Mutational analysis of a nanobody designed against ZapA

The target was the cell division protein ZapA from Aurantimonadaceae, or possibly one domain of it, with the sequence: MPQVVVTIDSKTYRMACGEGEETRLTALAAEVDRRIVELKESFGQIGDLRLAVMAAIMTTDELGELRRRVDELEAGAGTDARRSSEMEAARGRDAARFSQSLEEAAEALDRVSRRLVEG

The starting binder was a nanobody (VHH) with the sequence: DVQLVESGGGLVQPGGSLRLSCAYSGSISSIFVIDWYRQAPGKERELVAGIARSSADGADSTNYADSVKGRFTISRDSAKNTVYLQMNSLKPEDTAVYYCNAMVFARGGFGQYWGQGTQVTVSS

Backbone model:
């Protein structure tokens, strides 16, 4: 099982991960580290556990807001997709009828052409 | 907003004791933790102790700077909206202005409110 070493708040952690997950875990740790660094810049040395808890709270709050926004967008997209699909189906039926009419007209013109030549 | 008022500072001899009080008011439901900081002349403000309520068992969660562990005790009286810092075995290096601070969480971020500070002087 692969392992990666990540750095968060100037401390290293050896973490096991699934094959192919090394880059993703490293990137996630870097995001956590960035947030803790920002908190330290704003509030100073307020304790490692407190910084970690504050970072988790901010991340959880952001997740909640993002979930709400996604729910709103998916509700809108579902309605739009259903309407769009219904319109495309209707247009497809109209296009088929129109194409058939054009084929019938072309056949009629061919018949007329033949009569003129014979004629 | 949160308002904080410190009291209890003064002059004390080495080895003595003082108890600081921090009365807090305003939008107190948003308070994440109440901290004591101190700032000695010519030095940066440093965290001394903090107190927050643990939701798991309702007990207060406390932490301390290494330099004050075993000598200082932070406590809370929720009925009086007051946090205390009991300072025992005081040393000249504890001389500083002590500030109460409320850390709050609102609108996706953390912020702070500060009291005006109370002077503690430890001198023979």
């Amino acid at each position: 099982m692969p392992q990666v070493v990540v750095t968060i708040d100037s401390k290293t952690y050896r973490m096991a991960c699934g094959e192919g997950e090394e880059t993703r875990l490293t990137a996630l740790a870097a995001e956590v580290d960035r947030r803790i660094v920002e908190l330290k810049e704003s509030f100073g040395q307020i304790g490692d556990l407190r910084l970690a808890v504050m970072a988790a709270i901010m991340t959880t709050d952001e997740l909640g807001e993002l979930r709400r926004r996604v729910d709103e967008l998916e509700a809108g997209a579902g309605t739009d997709a259903r309407r769009s699909s219904e319109m495309e189906a209707a247009r497809g039926r109209d296009a088929a009828r129109f194409s058939q009419s054009l084929e019938e007209a072309a056949e009629a013109l061919d018949r007329v052409s033949r009569r003129l030549v014979e004629g | 907003d949160v308002q904080l008022v410190e009291s209890g500072g003064g002059l004390v001899q080495p080895g003595g004791s003082l108890r600081l009080s921090c009365a807090y008011s305003g939008s107190i439901s948003s308070i994440f933790v109440i901290d004591w900081y101190r700032q000695a002349p010519g030095k940066e403000r440093e965290l001394v102790a903090g107190i927050a309520r643990s939701s798991a068992d309702g007990a207060d969660s406390t932490n301390y700077a290494d330099s004050v562990k075993g000598r200082f005790t932070i406590s809370r009286d929720s009925a009086k909206n007051t946090v205390y810092l009991q300072m025992n075995s005081l040393k000249p290096e504890d001389t500083a202005v002590y500030y109460c601070n409320a850390m709050v969480f609102a609108r996706g971020g953390f912020g702070q409110y500060w009291g005006q500070g109370t002077q503690v002087t430890v001198s023979s």

Residues are numbered sequentially along each chain, not by an antibody scheme. The site on ZapA was mostly helical, with a hydrophobic surface including Phe43, Met54, Ile57 and Met58, the charged Arg50 and Asp61, and a loop carrying Ile46. In the nanobody's CDR1, Phe32 lay on the hydrophobic surface, while Val33 and Asp35 met target Arg50. CDR3 contributed Met103, Phe105, Phe110 and Gln112, and the framework added Leu47 and Asn63.

Nothing was tested at the bench, so all structures and effects on binding are computational predictions. In each trial, a script mutated the best nanobody so far, termed the parent, and the variant was compared with it.

1. Ile34Val shortened a CDR1 residue that had no persistent contact with ZapA. The variant ranked about level with the parent and was not kept. The pose shifted, but valine did not engage the target either, suggesting that the missing methyl group mattered little.

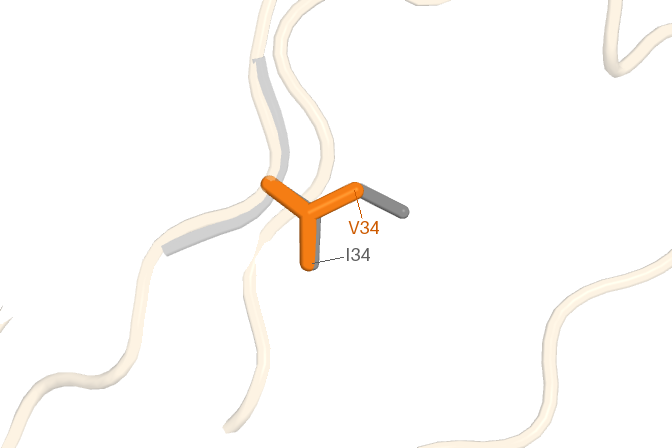
Ile34Val, with the old side chain in gray and the new in orange; target residues, blue in other close-ups, are too distant to be drawn. Each close-up shows one of several predicted models, with close polar atoms joined by dashes; the text follows the consensus of the predictions, so the two can differ.

2. Asp57Pro + Met103Ile + Gly111Ser altered a CDR2 aspartate with no lasting target contact, a methionine lying against target Phe43 and Met54, and a glycine grazing Phe43. The combination was predicted to improve binding and became the parent. Ile103 retained only the Phe43 contact, Ser111 still grazed that ring, and Pro57 remained unengaged, while binder Gln112 gained a hydrogen bond to the backbone of target Ser42. The less flexible replacements may have steadied the loops, although none could be credited individually.

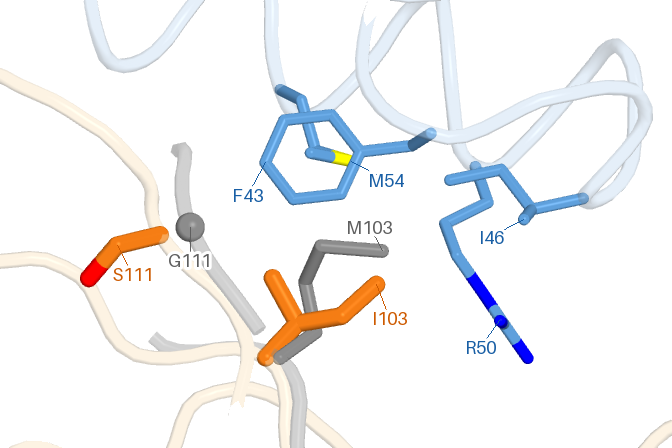
Met103Ile and Gly111Ser with target Phe43, Ile46, Arg50 and Met54.

3. Phe32Tyr + Asp35Pro + Ile103His replaced a ring resting on target Arg50, Met54 and Ile57, a salt-bridge partner of Arg50, and a contact with Phe43. This variant ranked far lower and could not be placed reliably on ZapA. Removing the charge, forcing proline into a likely strand and adding polarity to hydrophobic contacts could each have contributed.

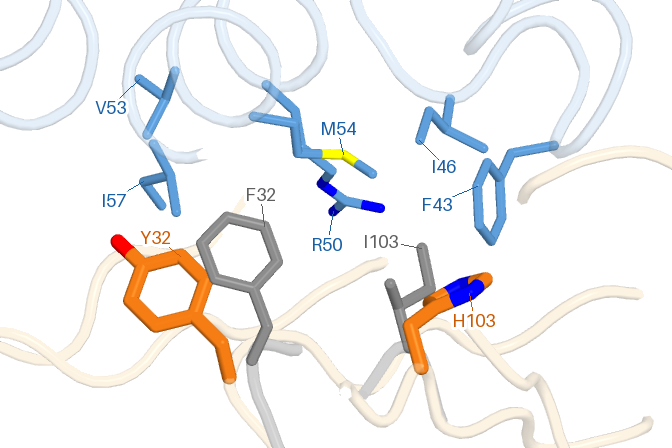
Phe32Tyr and Ile103His overlaid on the parent's pose, near target Phe43, Arg50, Met54 and Ile57.

4. Phe105Gly removed the CDR3 ring that lay against target Ile57 and Asp61. The mutation was predicted to destabilize the complex. Glycine made no lasting contact, and in the shifted pose binder Arg107 formed a salt bridge with target Glu65, while the backbone of binder Gly108 hydrogen-bonded to target Asp61. These polar gains apparently did not make up for the lost packing.

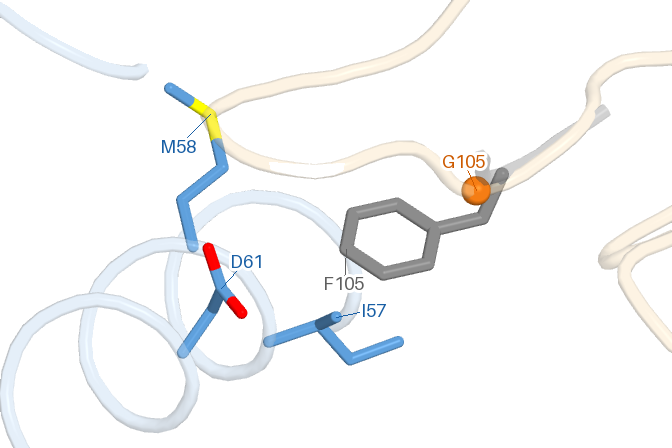
Phe105Gly with target Ile57, Met58 and Asp61.

5. Phe32Tyr + Phe105Tyr + Ser111Asn added hydroxyls to the rings that shared target Ile57 and enlarged the serine at the edge of target Phe43. The design came out far behind in the prediction, with no dependable binding geometry. The cost of burying hydroxyls without partners was a possible cause, but the asparagine's effect could not be separated.

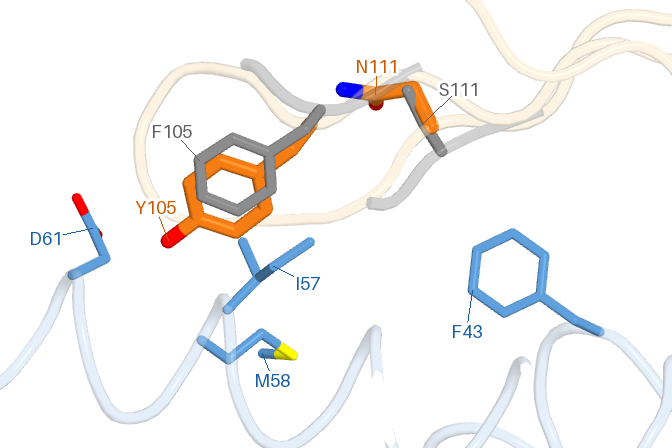
Phe105Tyr and Ser111Asn overlaid on the parent's pose, near target Phe43, Ile57, Met58 and Asp61.

6. Phe32Val + Gly50Gln + Ser111Phe shrank the side chain covering target Arg50, Met54 and Ile57, and enlarged residues that only brushed target Arg50 and Phe43, respectively. Binding was predicted to be severely impaired. No trustworthy pose emerged, so lost aromatic packing and crowding by the larger residues remained conjectures.

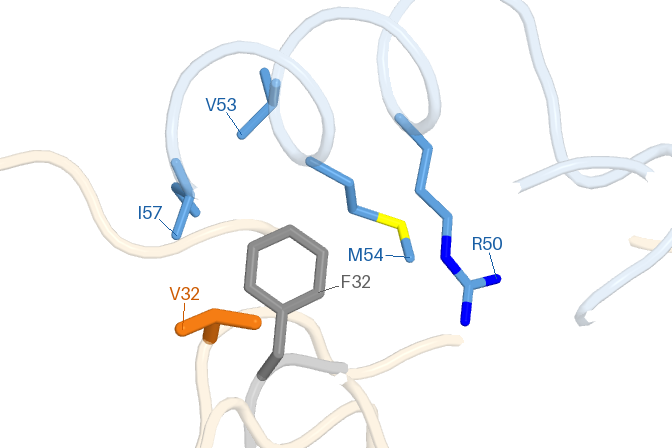
Phe32Val with target Arg50, Val53, Met54 and Ile57.

7. Asp35Glu + Phe105Tyr + Phe110Leu changed the acid paired with target Arg50, the ring on Ile57 and Asp61, and the ring spanning Phe43, Met54, Ile57 and Met58. The variant was predicted to bind much more weakly, and its position on ZapA was uncertain. Each substitution was chemically conservative, which suggested that exact length or shape mattered at one or more of these positions.

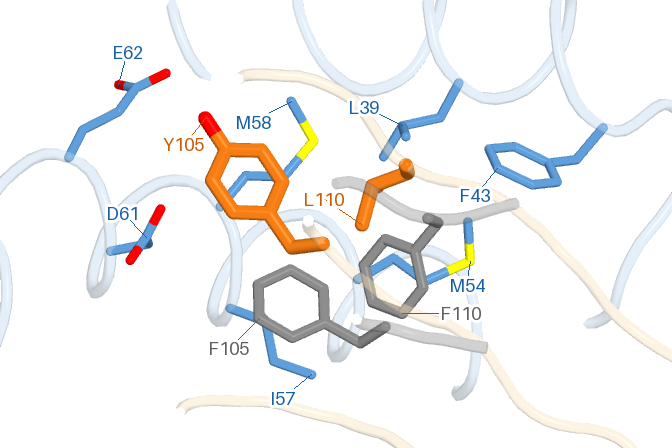
Phe110Leu and Phe105Tyr with target residues including Phe43, Met54, Ile57, Met58 and Asp61.

8. Val33Ala trimmed a CDR1 side chain that leaned on target Arg50. Predicted binding was essentially unchanged, and the parent was retained. Alanine scarcely reached the arginine, and the hydrogen bond from binder Gln112 to target Ser42 disappeared, so neither interaction seemed to contribute much.

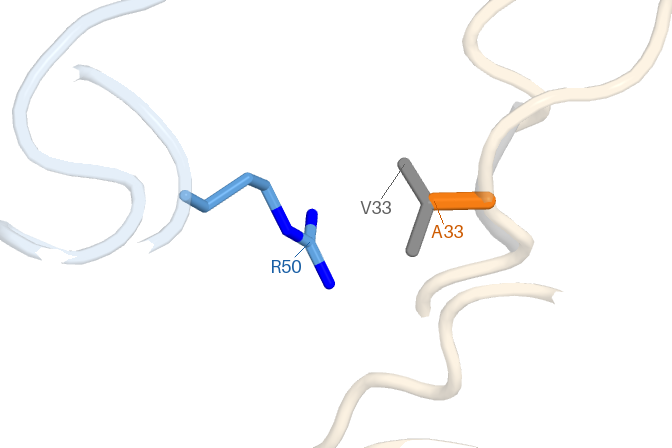
Val33Ala beside target Arg50.

9. Val33Ala + Ile103Tyr + Ser111Glu combined the same truncation beside target Arg50 with changes to the isoleucine against target Phe43 and the serine skimming it. The set was predicted to destabilize the complex greatly. In a shifted pose, Ala33 met Arg50 and Tyr103 met Phe43, but Glu111 had no stable contact and binder Gln112 lost its bond to target Ser42. Since Val33Ala alone had been neutral, the tyrosine's bulk or the glutamate's charge was the likelier cause.

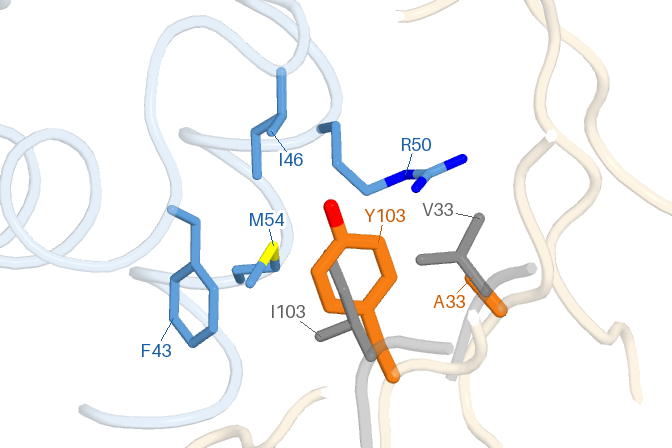
Ile103Tyr and Val33Ala with target Phe43, Ile46, Arg50 and Met54.

10. Val33Ile + Gly50Phe + Gly108Ser enlarged the valine against target Arg50, a glycine just within reach of that arginine, and a glycine brushing target Met58 and Asp61. The variant ranked far below the parent and lacked a credible pose. Added bulk may have crowded Arg50, or CDR3 may have needed the backbone freedom of Gly108.

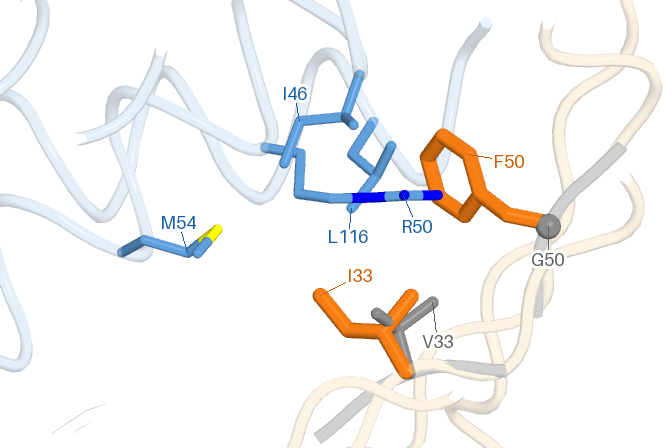
Val33Ile and Gly50Phe overlaid on the parent's pose, near target Ile46, Arg50, Met54 and Leu116.

11. Val33Ser + Phe105His + Phe110Tyr introduced polar groups where the parent contacted, respectively, target Arg50, the Ile57 and Asp61 pair, and the surface around Met54. The mutations were predicted to impair binding. Ser33 hydrogen-bonded to Arg50, and His105 kept Ile57 but lost Asp61. Tyr110 lay against target Leu39, Phe43 and Met54 and hydrogen-bonded to the Met54 backbone, leaving Ile57 and Met58. The new hydrogen bonds seemed a poor exchange for the original packing.

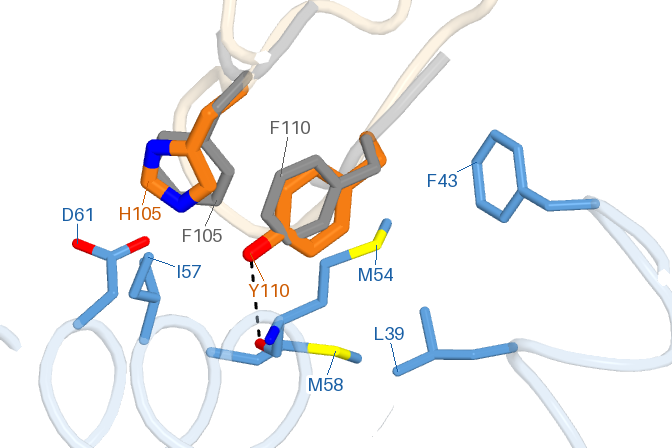
Phe110Tyr and Phe105His with target Leu39, Phe43, Met54, Ile57, Met58 and Asp61.

12. Gly109Arg put a long, charged side chain at a CDR3 position with no sustained target contact. The variant came out ahead in the prediction and became the parent. Arg109 also made no sustained contact, and binder Gln112 lost its hydrogen bond to target Ser42, so the contacts did not explain the gain. Reduced loop flexibility was one possibility.

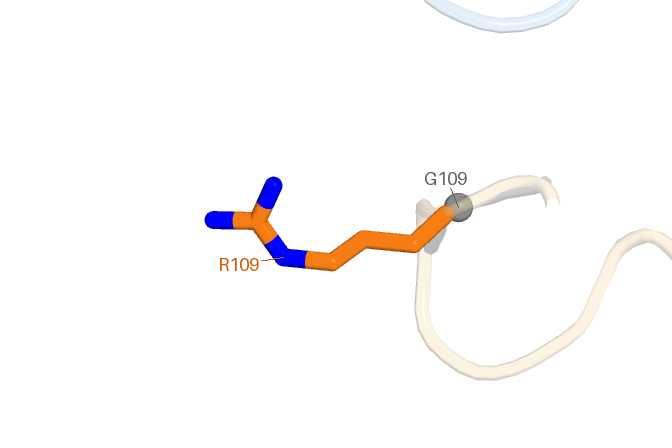
Gly109Arg, with no target residue near enough to be drawn.

13. Asp35Asn + Ile103Thr + Ser111Ala neutralized the acid paired with target Arg50 and changed the residues in firm and glancing contact with target Phe43. This design was predicted to bind far more weakly. Asn35 hydrogen-bonded to Arg50, Thr103 only skimmed target Phe43 and Met54, and Ala111 remained marginal. Binder Asn63 gained a hydrogen bond to Arg50 and binder Phe105 reached target Met58, but these additions probably could not replace the salt bridge and the isoleucine's packing.

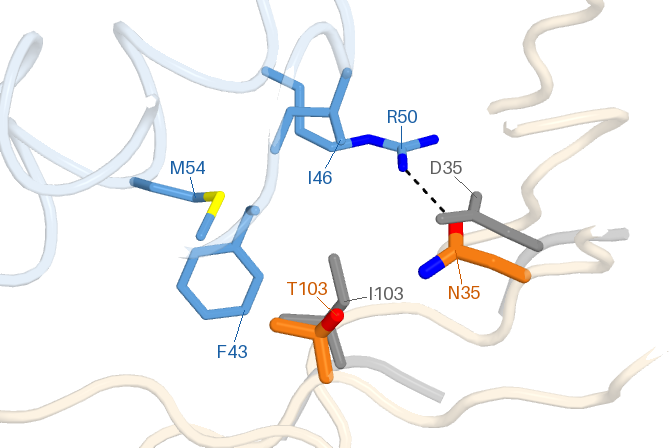
Ile103Thr and Asp35Asn with target Phe43, Ile46, Arg50 and Met54.

14. Gln112Val exchanged the glutamine lying along target Phe43 for a shorter, branched residue. Strong destabilization of the complex was predicted. Valine still contacted Phe43, but binder Val33 lost its contact with target Arg50. That loss hardly explained so large an effect, given the tolerance of Val33Ala; branching near the backbone may instead have disturbed CDR3.

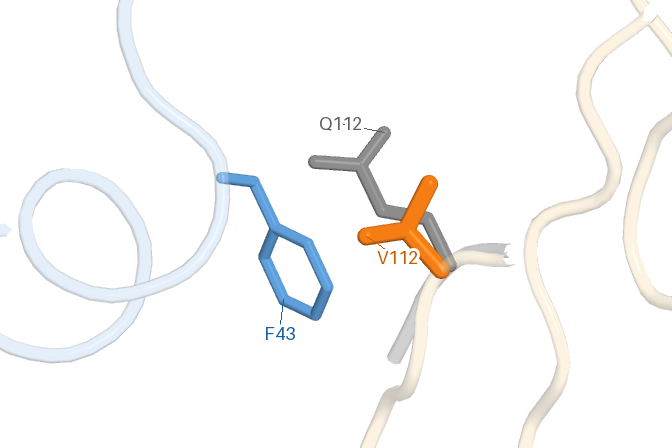
Gln112Val beside target Phe43, with the parent overlaid on the new pose.

15. Phe110Asn substituted a small amide for the ring seated among target Phe43, Met54, Ile57 and Met58. The mutant fell far behind in the prediction, and no convincing complex was obtained. As a single mutation, it pointed to Phe110 as a hydrophobic anchor, covering a surface that asparagine was probably too small and polar to match.

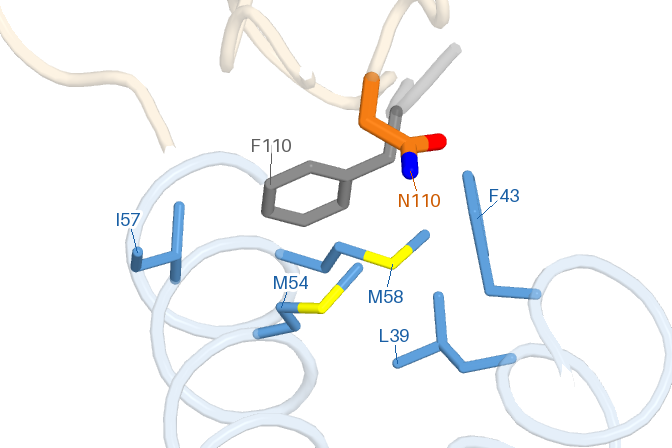
Phe110Asn overlaid on the parent's pose, near target Leu39, Phe43, Met54, Ile57 and Met58.

16. Val33Ala + Ala52Glu + Ala56Asn shortened the valine against target Arg50 and replaced two CDR2 alanines that had no regular contact with ZapA. The variant was predicted to bind more tightly and became the parent. Glu52 lay along Arg50 and formed a salt bridge with it, whereas Ala33 only brushed it and Asn56 stayed unengaged. The added charge pair was the most plausible explanation, although Ala52Glu was not tested alone.

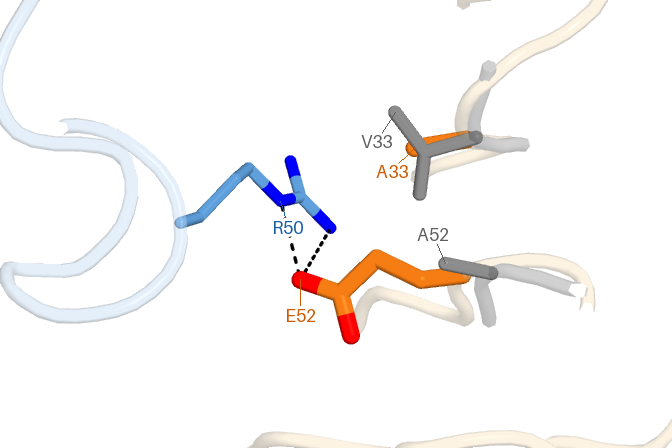
Val33Ala and Ala52Glu beside target Arg50.

17. Glu52Ser + Ile103Met + Phe110Tyr replaced the glutamate paired with target Arg50, the isoleucine on target Phe43 and the ring spanning the hydrophobic surface. The combination ranked much lower. Ser52 scarcely reached Arg50, although binder Asn63 gained a hydrogen bond to it. Met103 contacted target Phe43 and Met54, while Tyr110 met target Leu39, Phe43, Met54 and Met58, again bonding to the Met54 backbone and losing Ile57. The missing salt bridge and altered ring packing were likely costs, but their shares were unresolved.

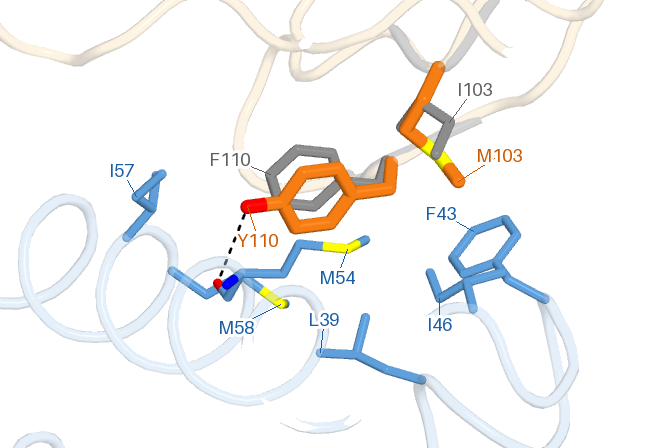
Phe110Tyr and Ile103Met with target Leu39, Phe43, Ile46, Met54, Ile57 and Met58.

The best design came from trial 16 and carried Val33Ala + Ala52Glu + Ala56Asn + Asp57Pro + Met103Ile + Gly109Arg + Gly111Ser. It ranked far higher than the starting nanobody, although its interface was predicted with only moderate confidence.

Its sequence was: DVQLVESGGGLVQPGGSLRLSCAYSGSISSIFAIDWYRQAPGKERELVAGIERSSNPGADSTNYADSVKGRFTISRDSAKNTVYLQMNSLKPEDTAVYYCNAIVFARGRFSQYWGQGTQVTVSS

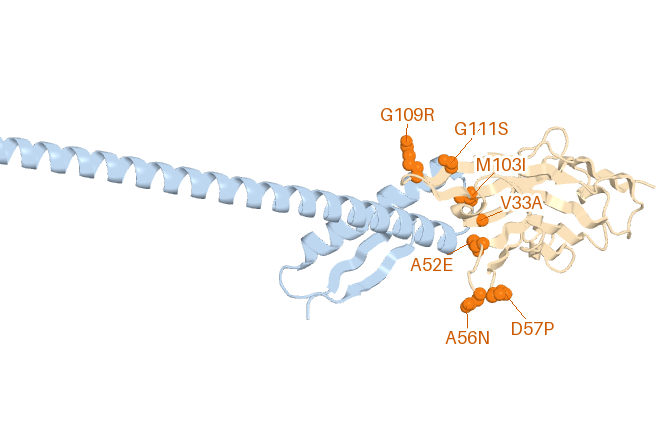
The final complex, with ZapA in pale blue, the nanobody in pale orange and the side chains that differ from the start as orange spheres.

Taken together, the predictions favored a binder that covered ZapA's hydrophobic surface closely and met its Arg50 with negative charge. Binder Phe110 spanned target Phe43, Met54, Ile57 and Met58, and binder Phe105 covered Ile57 and Asp61; single mutations supported a large nonpolar ring at both positions. Binder Phe32 lay across target Arg50, Val53, Met54 and Ile57, though it was only ever changed alongside other residues. Against target Phe43, the preferred binder residues were a nonpolar isoleucine at 103, again judged from combinations, and glutamine rather than valine at 112.

Around target Arg50, the favored arrangement was aspartate at binder position 35 and glutamate at 52, with glycine retained at 50 and either valine or alanine tolerated at 33. Arginine was preferred to glycine at 109 despite making no lasting contact. The predictions argued against shrinking the aromatic anchors and, less directly, against adding hydroxyls to them, neutralizing the acids or placing bulk at binder position 50. New hydrogen bonds did not rescue designs that had given up a salt bridge or hydrophobic packing.